# Shaping a minibinder against a PadR family regulator

The target is a PadR family transcriptional regulator from Cyanophyceae.

Target sequence: MAKQNQERFFDLSPKEEAVLSSVLYRKRYGLEIIDAVKEASGGRIELGFGSLYPTLHKLEKKGFLAAHWGEETPEERSGARRRYYRITGLGKKVLQEKRHFLNDLAVWQPVL

Starting minibinder: SILREIEDFLAFLAKFLAYFRRRRRRGGSSSSDDDDEEDILDAFRAILDDFREFLDRVREALQ

A model of the two together, with the target as the first chain:
């Protein structure tokens, strides 16, 4: 019966959370993740190129992301074999548990 | 800064290449080692392609 009761939302650094959230609903390649984080924050959060790949590597080792090669398309000139990252079921669960915790915290009141 | 970004990336690449060099030192005579080496090289190439695009964006921003 050992299974998913080891959910690890507190293993998620702020950079890891941003990267993981950026691929919640669609796969993205590295620079696209940088763009998504910058645009979604209105320019307030800029994920650096030099920190991106270590963050992706950590998330992949934790099992929260999976990488795969993108397919070539006629619209992309340069033989578009980019490495795409997609969220896993475990990654989705970790993000949802973090959001549930933050909501529970925000509404918490002492029992009297 | 751009210089900090490049420095951080080079540090990551050095760590990544150290992993690759360690695998070569183990005398990769196994066929599964060859497949792992190809996967690592492919990942390295994809990261370098993204880095080249990043540098192109920096160059365009300076124009």
């Amino acid at each position: 019966m050992a299974k998913q009761n080891q959910e690890r939302f507190f293993d998620l650094s702020p950079k890891e959370e941003a990267v993981l959230s950026s691929v919640l609903y669609r796969k993205r390649y590295g620079l696209e993740i940088i763009d998504a984080v910058k645009e979604a924050s209105g320019g307030r959060i800029e994920l650096g190129f030099g920190s991106l790949y270590p963050t992706l590597h950590k998330l992949e080792k934790k099992g929260f992301l999976a990488a795969h090669w993108g397919e070539e398309t006629p619209e992309e000139r340069s033989g578009a074999r980019r490495r795409y990252y997609r969220i896993t079921g475990l990654g989705k669960k970790v993000l949802q548990e973090k959001r549930h915790f933050l909501n529970d915290l925000a509404v918490w009141q002492p029992v009297l | 800064s751009i210089l900090r970004e490049i420095e951080d990336f080079l540090a990551f690449l050095a760590k990544f290449l150290a992993y690759f060099r360690r695998r070569r030192r183990r005398g990769g005579s196994s066929s599964s080692d060859d497949d792992d080496e190809e996967d690592i090289l492919d990942a390295f190439r994809a990261i370098l392609d993204d880095f080249r695009e990043f540098l192109d964006r920096v160059r365009e921003a300076l124009q």

Every structure here is a computational prediction, and every outcome is calculated from the modelled interface rather than measured.

## Around the target's Phe49

Round 1 compares the binder mutation F51Y with the starting design, and the computed effect on binding is negative. The binder's Phe51, in helix 2, rests against the target's Phe49. With tyrosine there, the binder can no longer be placed reliably, so there are no new contacts to read. The added hydroxyl may be hard to accommodate in a greasy spot. Phe51 stays.

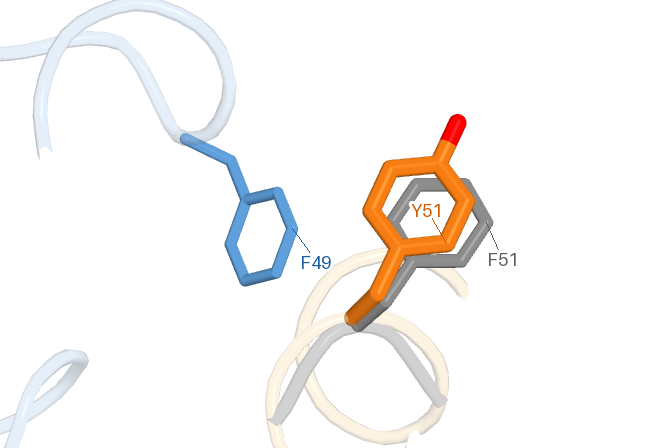
F51Y beside the target's Phe49, with the old side chain in gray, the new one in orange and the target in blue. Throughout, dashed lines are the polar contacts of just the one model drawn; some don't hold up in repeat predictions, and the text doesn't count them.

With E5Q/R52V in round 2, the modelled complex seems more tightly bound. In binder helix 1, Glu5 lies against the target's Gly48 and hydrogen-bonds to the backbone of Phe49 and Gly50. Gln5 instead bonds to the target backbone at Leu47 and Phe49, and leans on Phe49. The binder's Ser1 also gains a backbone hydrogen bond to the target's Glu46, while a few packing contacts shift or disappear.

Glutamine can donate hydrogen bonds as well as accept them, which plausibly suits exposed backbone near an acidic residue. Position 52, in helix 2, has no lasting target contact before or after, so Gln5 is the likelier contributor, though it is not tested alone. Both mutations carry forward.

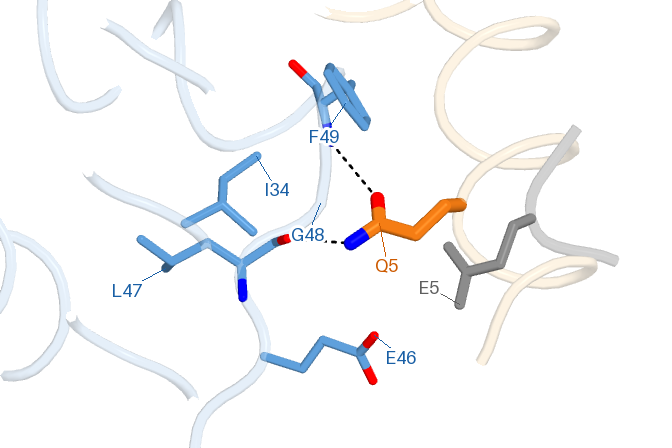
E5Q near the target's Glu46, Leu47, Gly48 and Phe49, with the old binder laid onto the new pose.

## The target's Arg82 loop and Gly50

In round 3, D49P is predicted to make the binder more potent at binding the target. Asp49, in binder helix 2, only grazes the target's Arg81, whereas Pro49 sits against Arg82. Elsewhere, the binder's Gln5 gains a hydrogen bond to the target's Glu46, and its Asp39 reaches the target's His57. The binder's Arg45 takes over from Asp42 and Ala46 on the target's Trp69, and its Phe9 leaves the target's Phe49.

Proline usually disrupts a helix, and removing an acid near arginines looks costly. The scattered changes suggest that a small adjustment in how the helix sits outweighs those costs. Pro49 joins the best design so far.

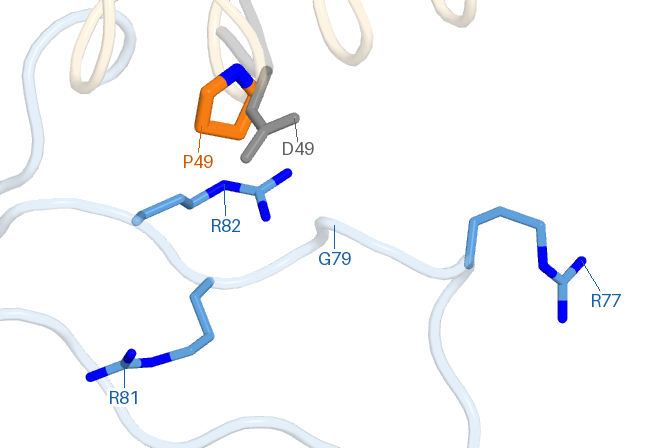
D49P alongside the target's Arg77, Gly79, Arg81 and Arg82.

Round 4 brings F12L, with little predicted change in affinity. Both side chains reach from binder helix 1 to the target's Gly50, which suggests that this contact does not need an aromatic ring. The binder's Arg4 and Asp8 pick up contacts, while its Asp50 loses packing against the target's Tyr53. The design keeps Phe12.

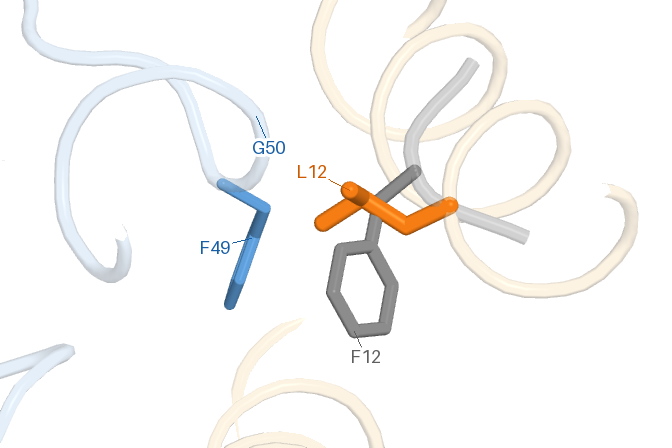
F12L next to the target's Phe49 and Gly50.

## Along the two binder helices

Round 5 tries A46M/F54S, and this variant is predicted to bind far worse. In binder helix 2, Ala46 fits against the target's Tyr53 and Arg83, and Phe54 against the target's Phe49. The variant has no dependable docking arrangement. Methionine may crowd a tight space, and serine may give up useful hydrophobic surface, but the two effects cannot be separated. Neither mutation is kept.

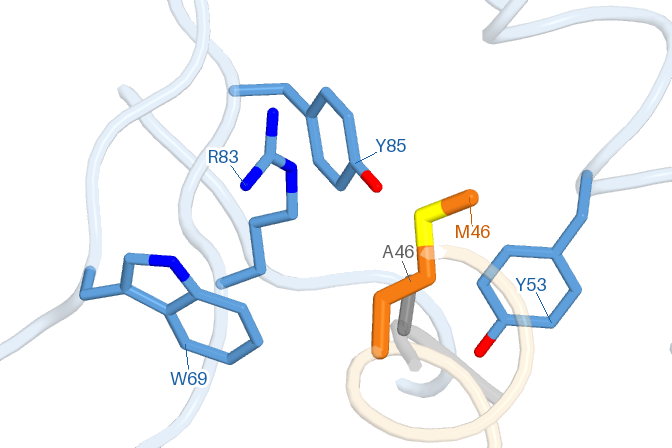
A46M among the target's Tyr53, Trp69, Arg83 and Tyr85.

R4E/Q5E, in round 6, is probably much looser than the best design so far, according to the prediction. The binder's Arg4 only brushes the target's Glu46, but Glu4 puts a like charge close to it. Glu5 still touches the target's Phe49, yet lacks the hydrogen bonds that Gln5 makes to Glu46 and to the Leu47 and Phe49 backbone. The bond from the binder's Ser1 goes too. Repulsion and lost hydrogen bonding are both reasonable explanations, and the pair is dropped.

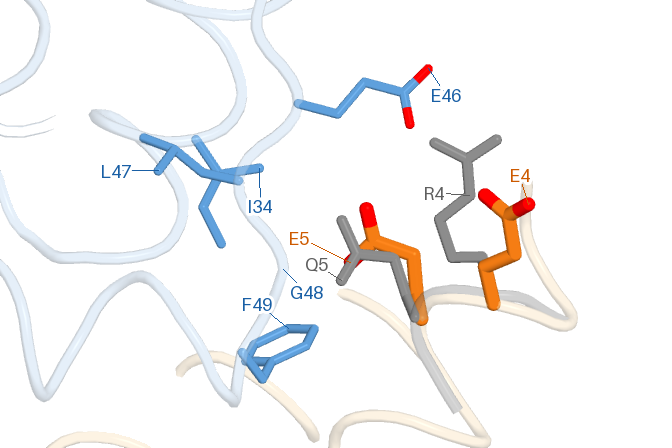
R4E/Q5E facing the target's Glu46, Leu47, Gly48 and Phe49.

Round 7 sets R45K/D50H/E53Y against the best design so far, and the computed result is strongly negative for binding. All three sit in binder helix 2. Arg45 lies on the target's Trp69, and Glu53 forms a hydrogen bond with the target's Tyr29 and a salt bridge with Arg82. The binder's Asp50 hydrogen-bonds to the target's Tyr53 and to the backbone of Gly30 and Leu31.

The variant cannot be positioned with any certainty. Losing both acids probably dismantles this polar network, although no single mutation can be blamed. All three are discarded.

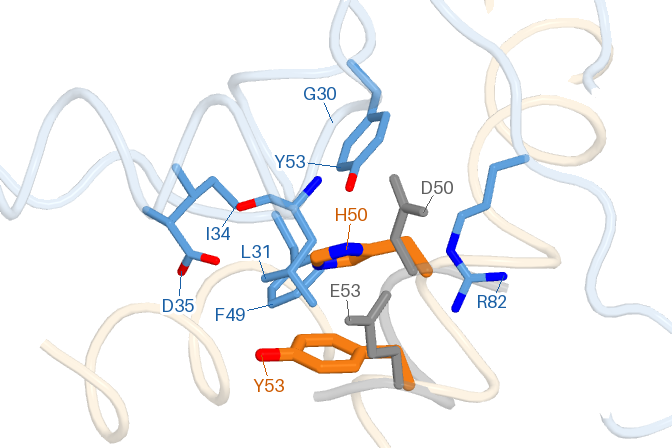
D50H/E53Y near the target's Gly30, Leu31, Tyr53 and Arg82, with the variant laid onto the earlier design's pose.

## The target helix from Phe49 to Lys61

With A43I in round 8, the predicted complex looks more tightly bound. Ala43, in binder helix 2, hardly reaches the target's Tyr53. Isoleucine settles against Tyr53, Pro54 and His57 on the target. Since this is the only mutation, the gain belongs to it, most likely because a larger, branched hydrophobic side chain covers ring surfaces that alanine leaves open. Ile43 carries forward.

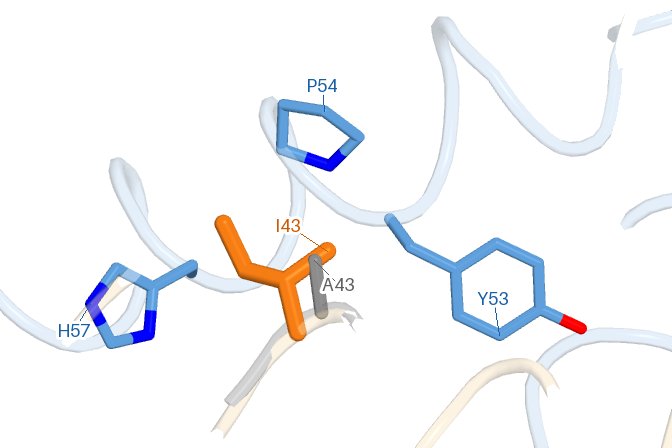
A43I with the target's Tyr53, Pro54 and His57.

In round 9, D39Y/I47M/F51I leaves the binder with weaker predicted binding. In binder helix 2, Tyr39 still touches the target's His57, but gives up Asp39's hydrogen bond to it and the salt bridge to Lys61. Met47 adds the target's Phe49 to Ile47's contact with Tyr53, and Ile51 stays on Phe49. Meanwhile, the binder's Ala46 comes away from the target's Tyr53 and Arg83. Either the lost polar bonds or the reshaped packing could be responsible, and the set is rejected.

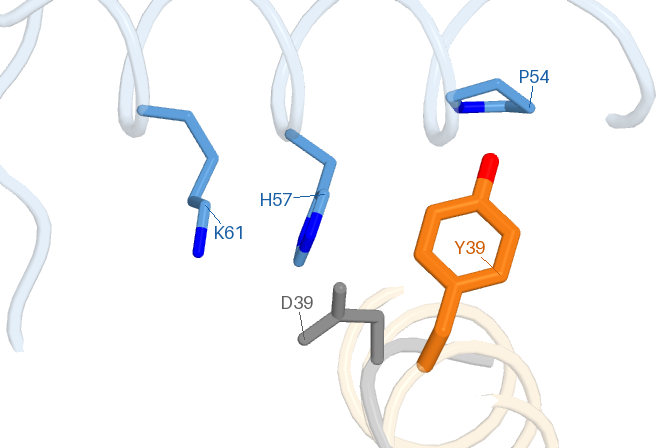
D39Y near the target's Pro54, His57 and Lys61.

Round 10 introduces D8E/F12L/I47A, with a predicted gain in affinity. In binder helix 1, Glu8 keeps Asp8's hydrogen bonds to the target's Phe49 and Gly50 backbone, and extends its packing from Gly48 onto both of those residues. Leu12 stays on the target's Gly50, and Ala47 in helix 2 still reaches the target's Tyr53. The binder's Phe9 and Asp50 now touch the target's Phe49, and its Asp42 meets the target's His57, though a few other contacts fade.

A smaller residue at position 47 may let the surfaces settle closer, or the longer Glu8 may help. F12L alone is neutral in round 4, but the source of the gain is not isolated. All three carry forward.

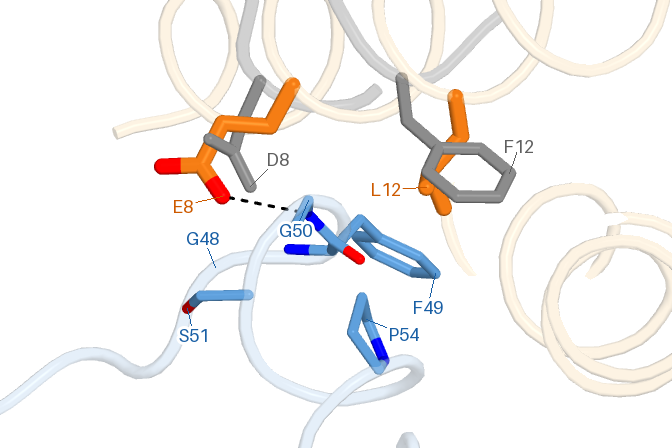
D8E/F12L beside the target's Gly48, Phe49, Gly50, Ser51 and Pro54.

Round 11 tries D42A, and the variant is expected to bind about the same. Asp42, in binder helix 2, rests on the target's His57, while alanine scarcely reaches it. That contact appears to contribute little. The best design so far is unchanged.

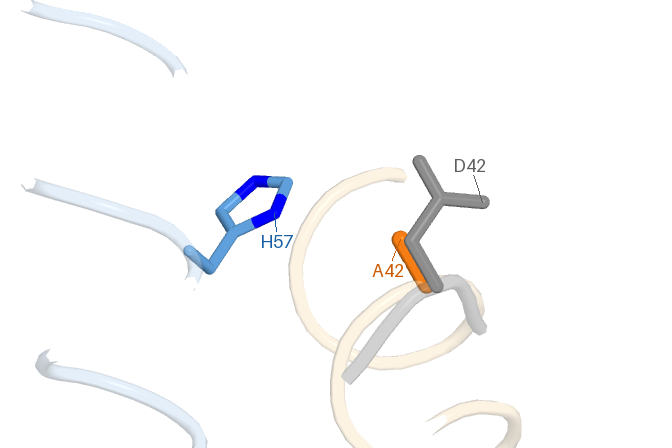
D42A next to the target's His57.

## The periphery and the centre of the interface

R26S, in round 12, is probably indistinguishable from the best design so far in predicted binding. Neither arginine nor serine at this position in binder helix 1 holds a contact with the target, which fits the flat result. Arg26 stays.

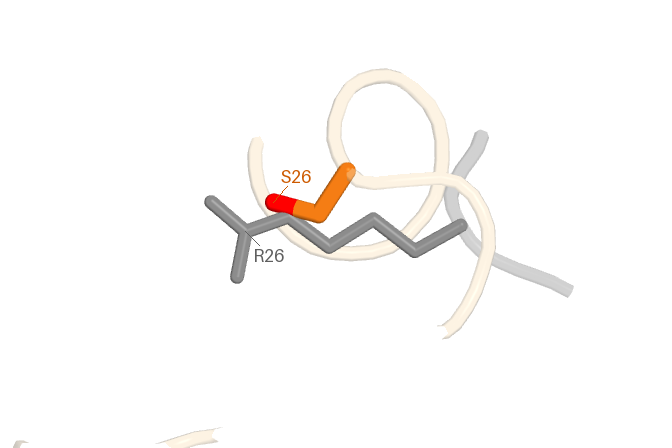
R26S on the binder, with no target residue close enough to draw.

Round 13 tests S1K/D50Y, and the computed effect on binding is sharply negative. Ser1, at the binder's tip, makes a backbone hydrogen bond to the target's Glu46. The binder's Asp50 is tucked among the target's Tyr29, Leu31, Phe49 and Tyr53, with the hydrogen bonds described in round 7. No trustworthy placement emerges for the variant. A bulky tyrosine probably cannot replace a compact carboxylate there, though Lys1 may share the blame. Neither is kept.

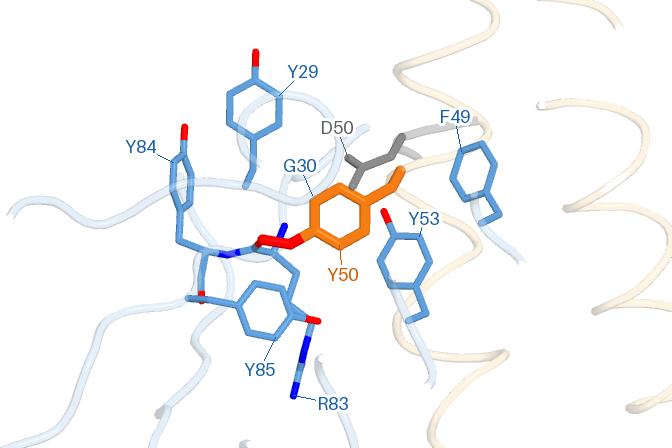
D50Y among target residues including Tyr29, Gly30, Phe49 and Tyr53.

With D39A/D42A in round 14, the modelled complex seems just as tightly bound. The binder's Ala39 still touches the target's His57, but loses the hydrogen bond to it and the salt bridge with Lys61. Ala42 again only skims His57. Polar pairs often yield little net benefit when water can satisfy both partners, which may be the case here. Both aspartates remain.

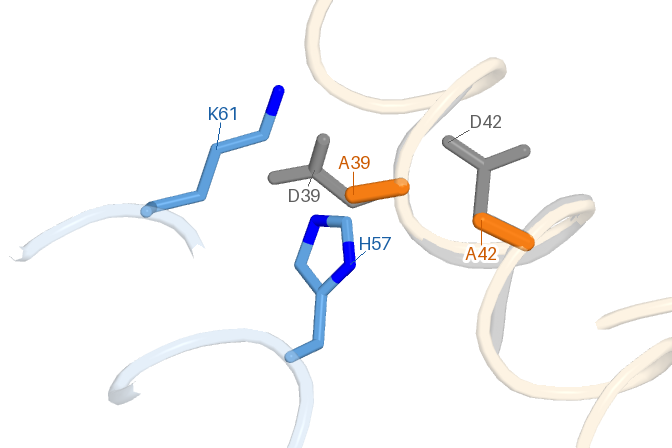
D39A/D42A opposite the target's His57 and Lys61.

In round 15, D39A/D42A/D56E makes predicted binding neither stronger nor weaker. The two alanines give up the same interactions with the target's His57 and Lys61 as before. Position 56, also in binder helix 2, has no persistent target contact as either acid. The variant is set aside.

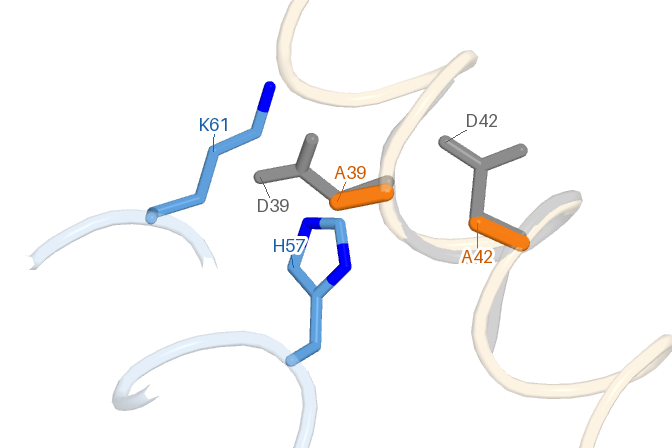
The D39A/D42A mutations of this variant, with the target's His57 and Lys61.

Round 16 brings E8D/D39A/R45L, with no clear change in predicted affinity. The binder's Asp8 still lies along the target's Gly48, Phe49 and Gly50, but without Glu8's backbone hydrogen bonds. Ala39 again loses its polar bonds, and Leu45 makes only glancing contact with the target's Trp69, where Arg45 rests against it. The lost contacts do not explain a flat result, unless they matter little or are offset. Nothing carries forward.

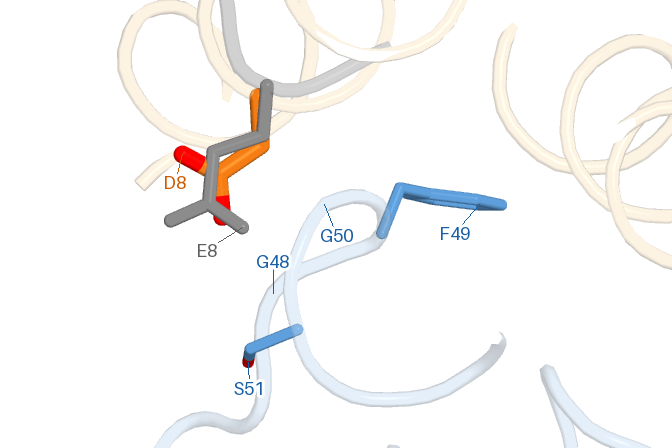
E8D beside the target's Gly48, Phe49, Gly50 and Ser51.

Round 17 tries A46I/A47M/D50L, and this variant is predicted to bind far worse. The binder's Leu50 touches the target's Gly30, Phe49 and Leu52, but cannot make Asp50's side-chain hydrogen bonds. Binder position 46 moves from the target's Arg83 to Tyr53, Leu56 and His57, while Met47 loses Ala47's hold on Tyr53. Even the binder's Ser1 and Gln5 lose their hydrogen bonds. This suggests that added bulk, the missing aspartate or both shift the whole binder. The mutations are dropped.

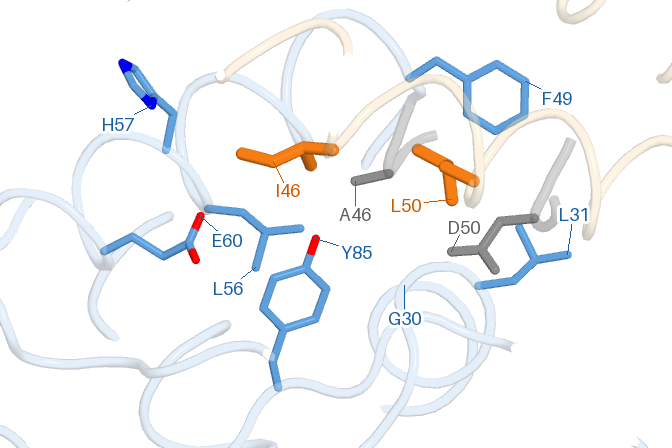
A46I/D50L near target residues including Gly30, Leu31, Phe49, Leu56 and His57.

## The interface as a whole

The overall best design comes from round 10 and carries E5Q/D8E/F12L/A43I/I47A/D49P/R52V. It is predicted to bind far better than the starting design, and its interface is modelled with confidence.

Final sequence: SILRQIEEFLALLAKFLAYFRRRRRRGGSSSSDDDDEEDILDIFRAALPDFVEFLDRVREALQ

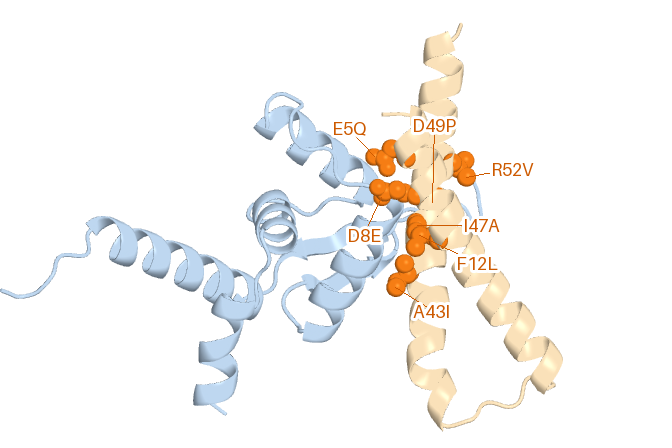
The final complex, with the target in pale blue, the binder in pale orange and the side chains that differ from the start as orange spheres.

The predictions favor a compact aspartate at binder position 50, bonded to the target's Tyr53 and the Gly30 and Leu31 backbone. Every variant replacing it fares far worse, although each carries other mutations too. Nearby, the binder's Glu53 and Arg57 pair with the target's Arg82 and Asp35, respectively.

Around that polar centre, they favor fitted hydrophobic packing: the binder's Phe9, Phe51 and Phe54 against the target's Phe49, and its Ile43 across the target's Tyr53, Pro54 and His57. Proline suits binder position 49, and small alanines fit at 46 and 47. On helix 1, they favor a neutral glutamine at position 5 that can bond to the target's backbone.

Binder positions 8, 12, 26, 39, 42, 45 and 56 each tolerate at least one substitution. The changes to avoid are tyrosine at 51 and, on the evidence of combined mutations, replacing Asp50, adding bulk at 46, putting a small polar residue at 54, or placing acids at 4 and 5 beside the target's Glu46.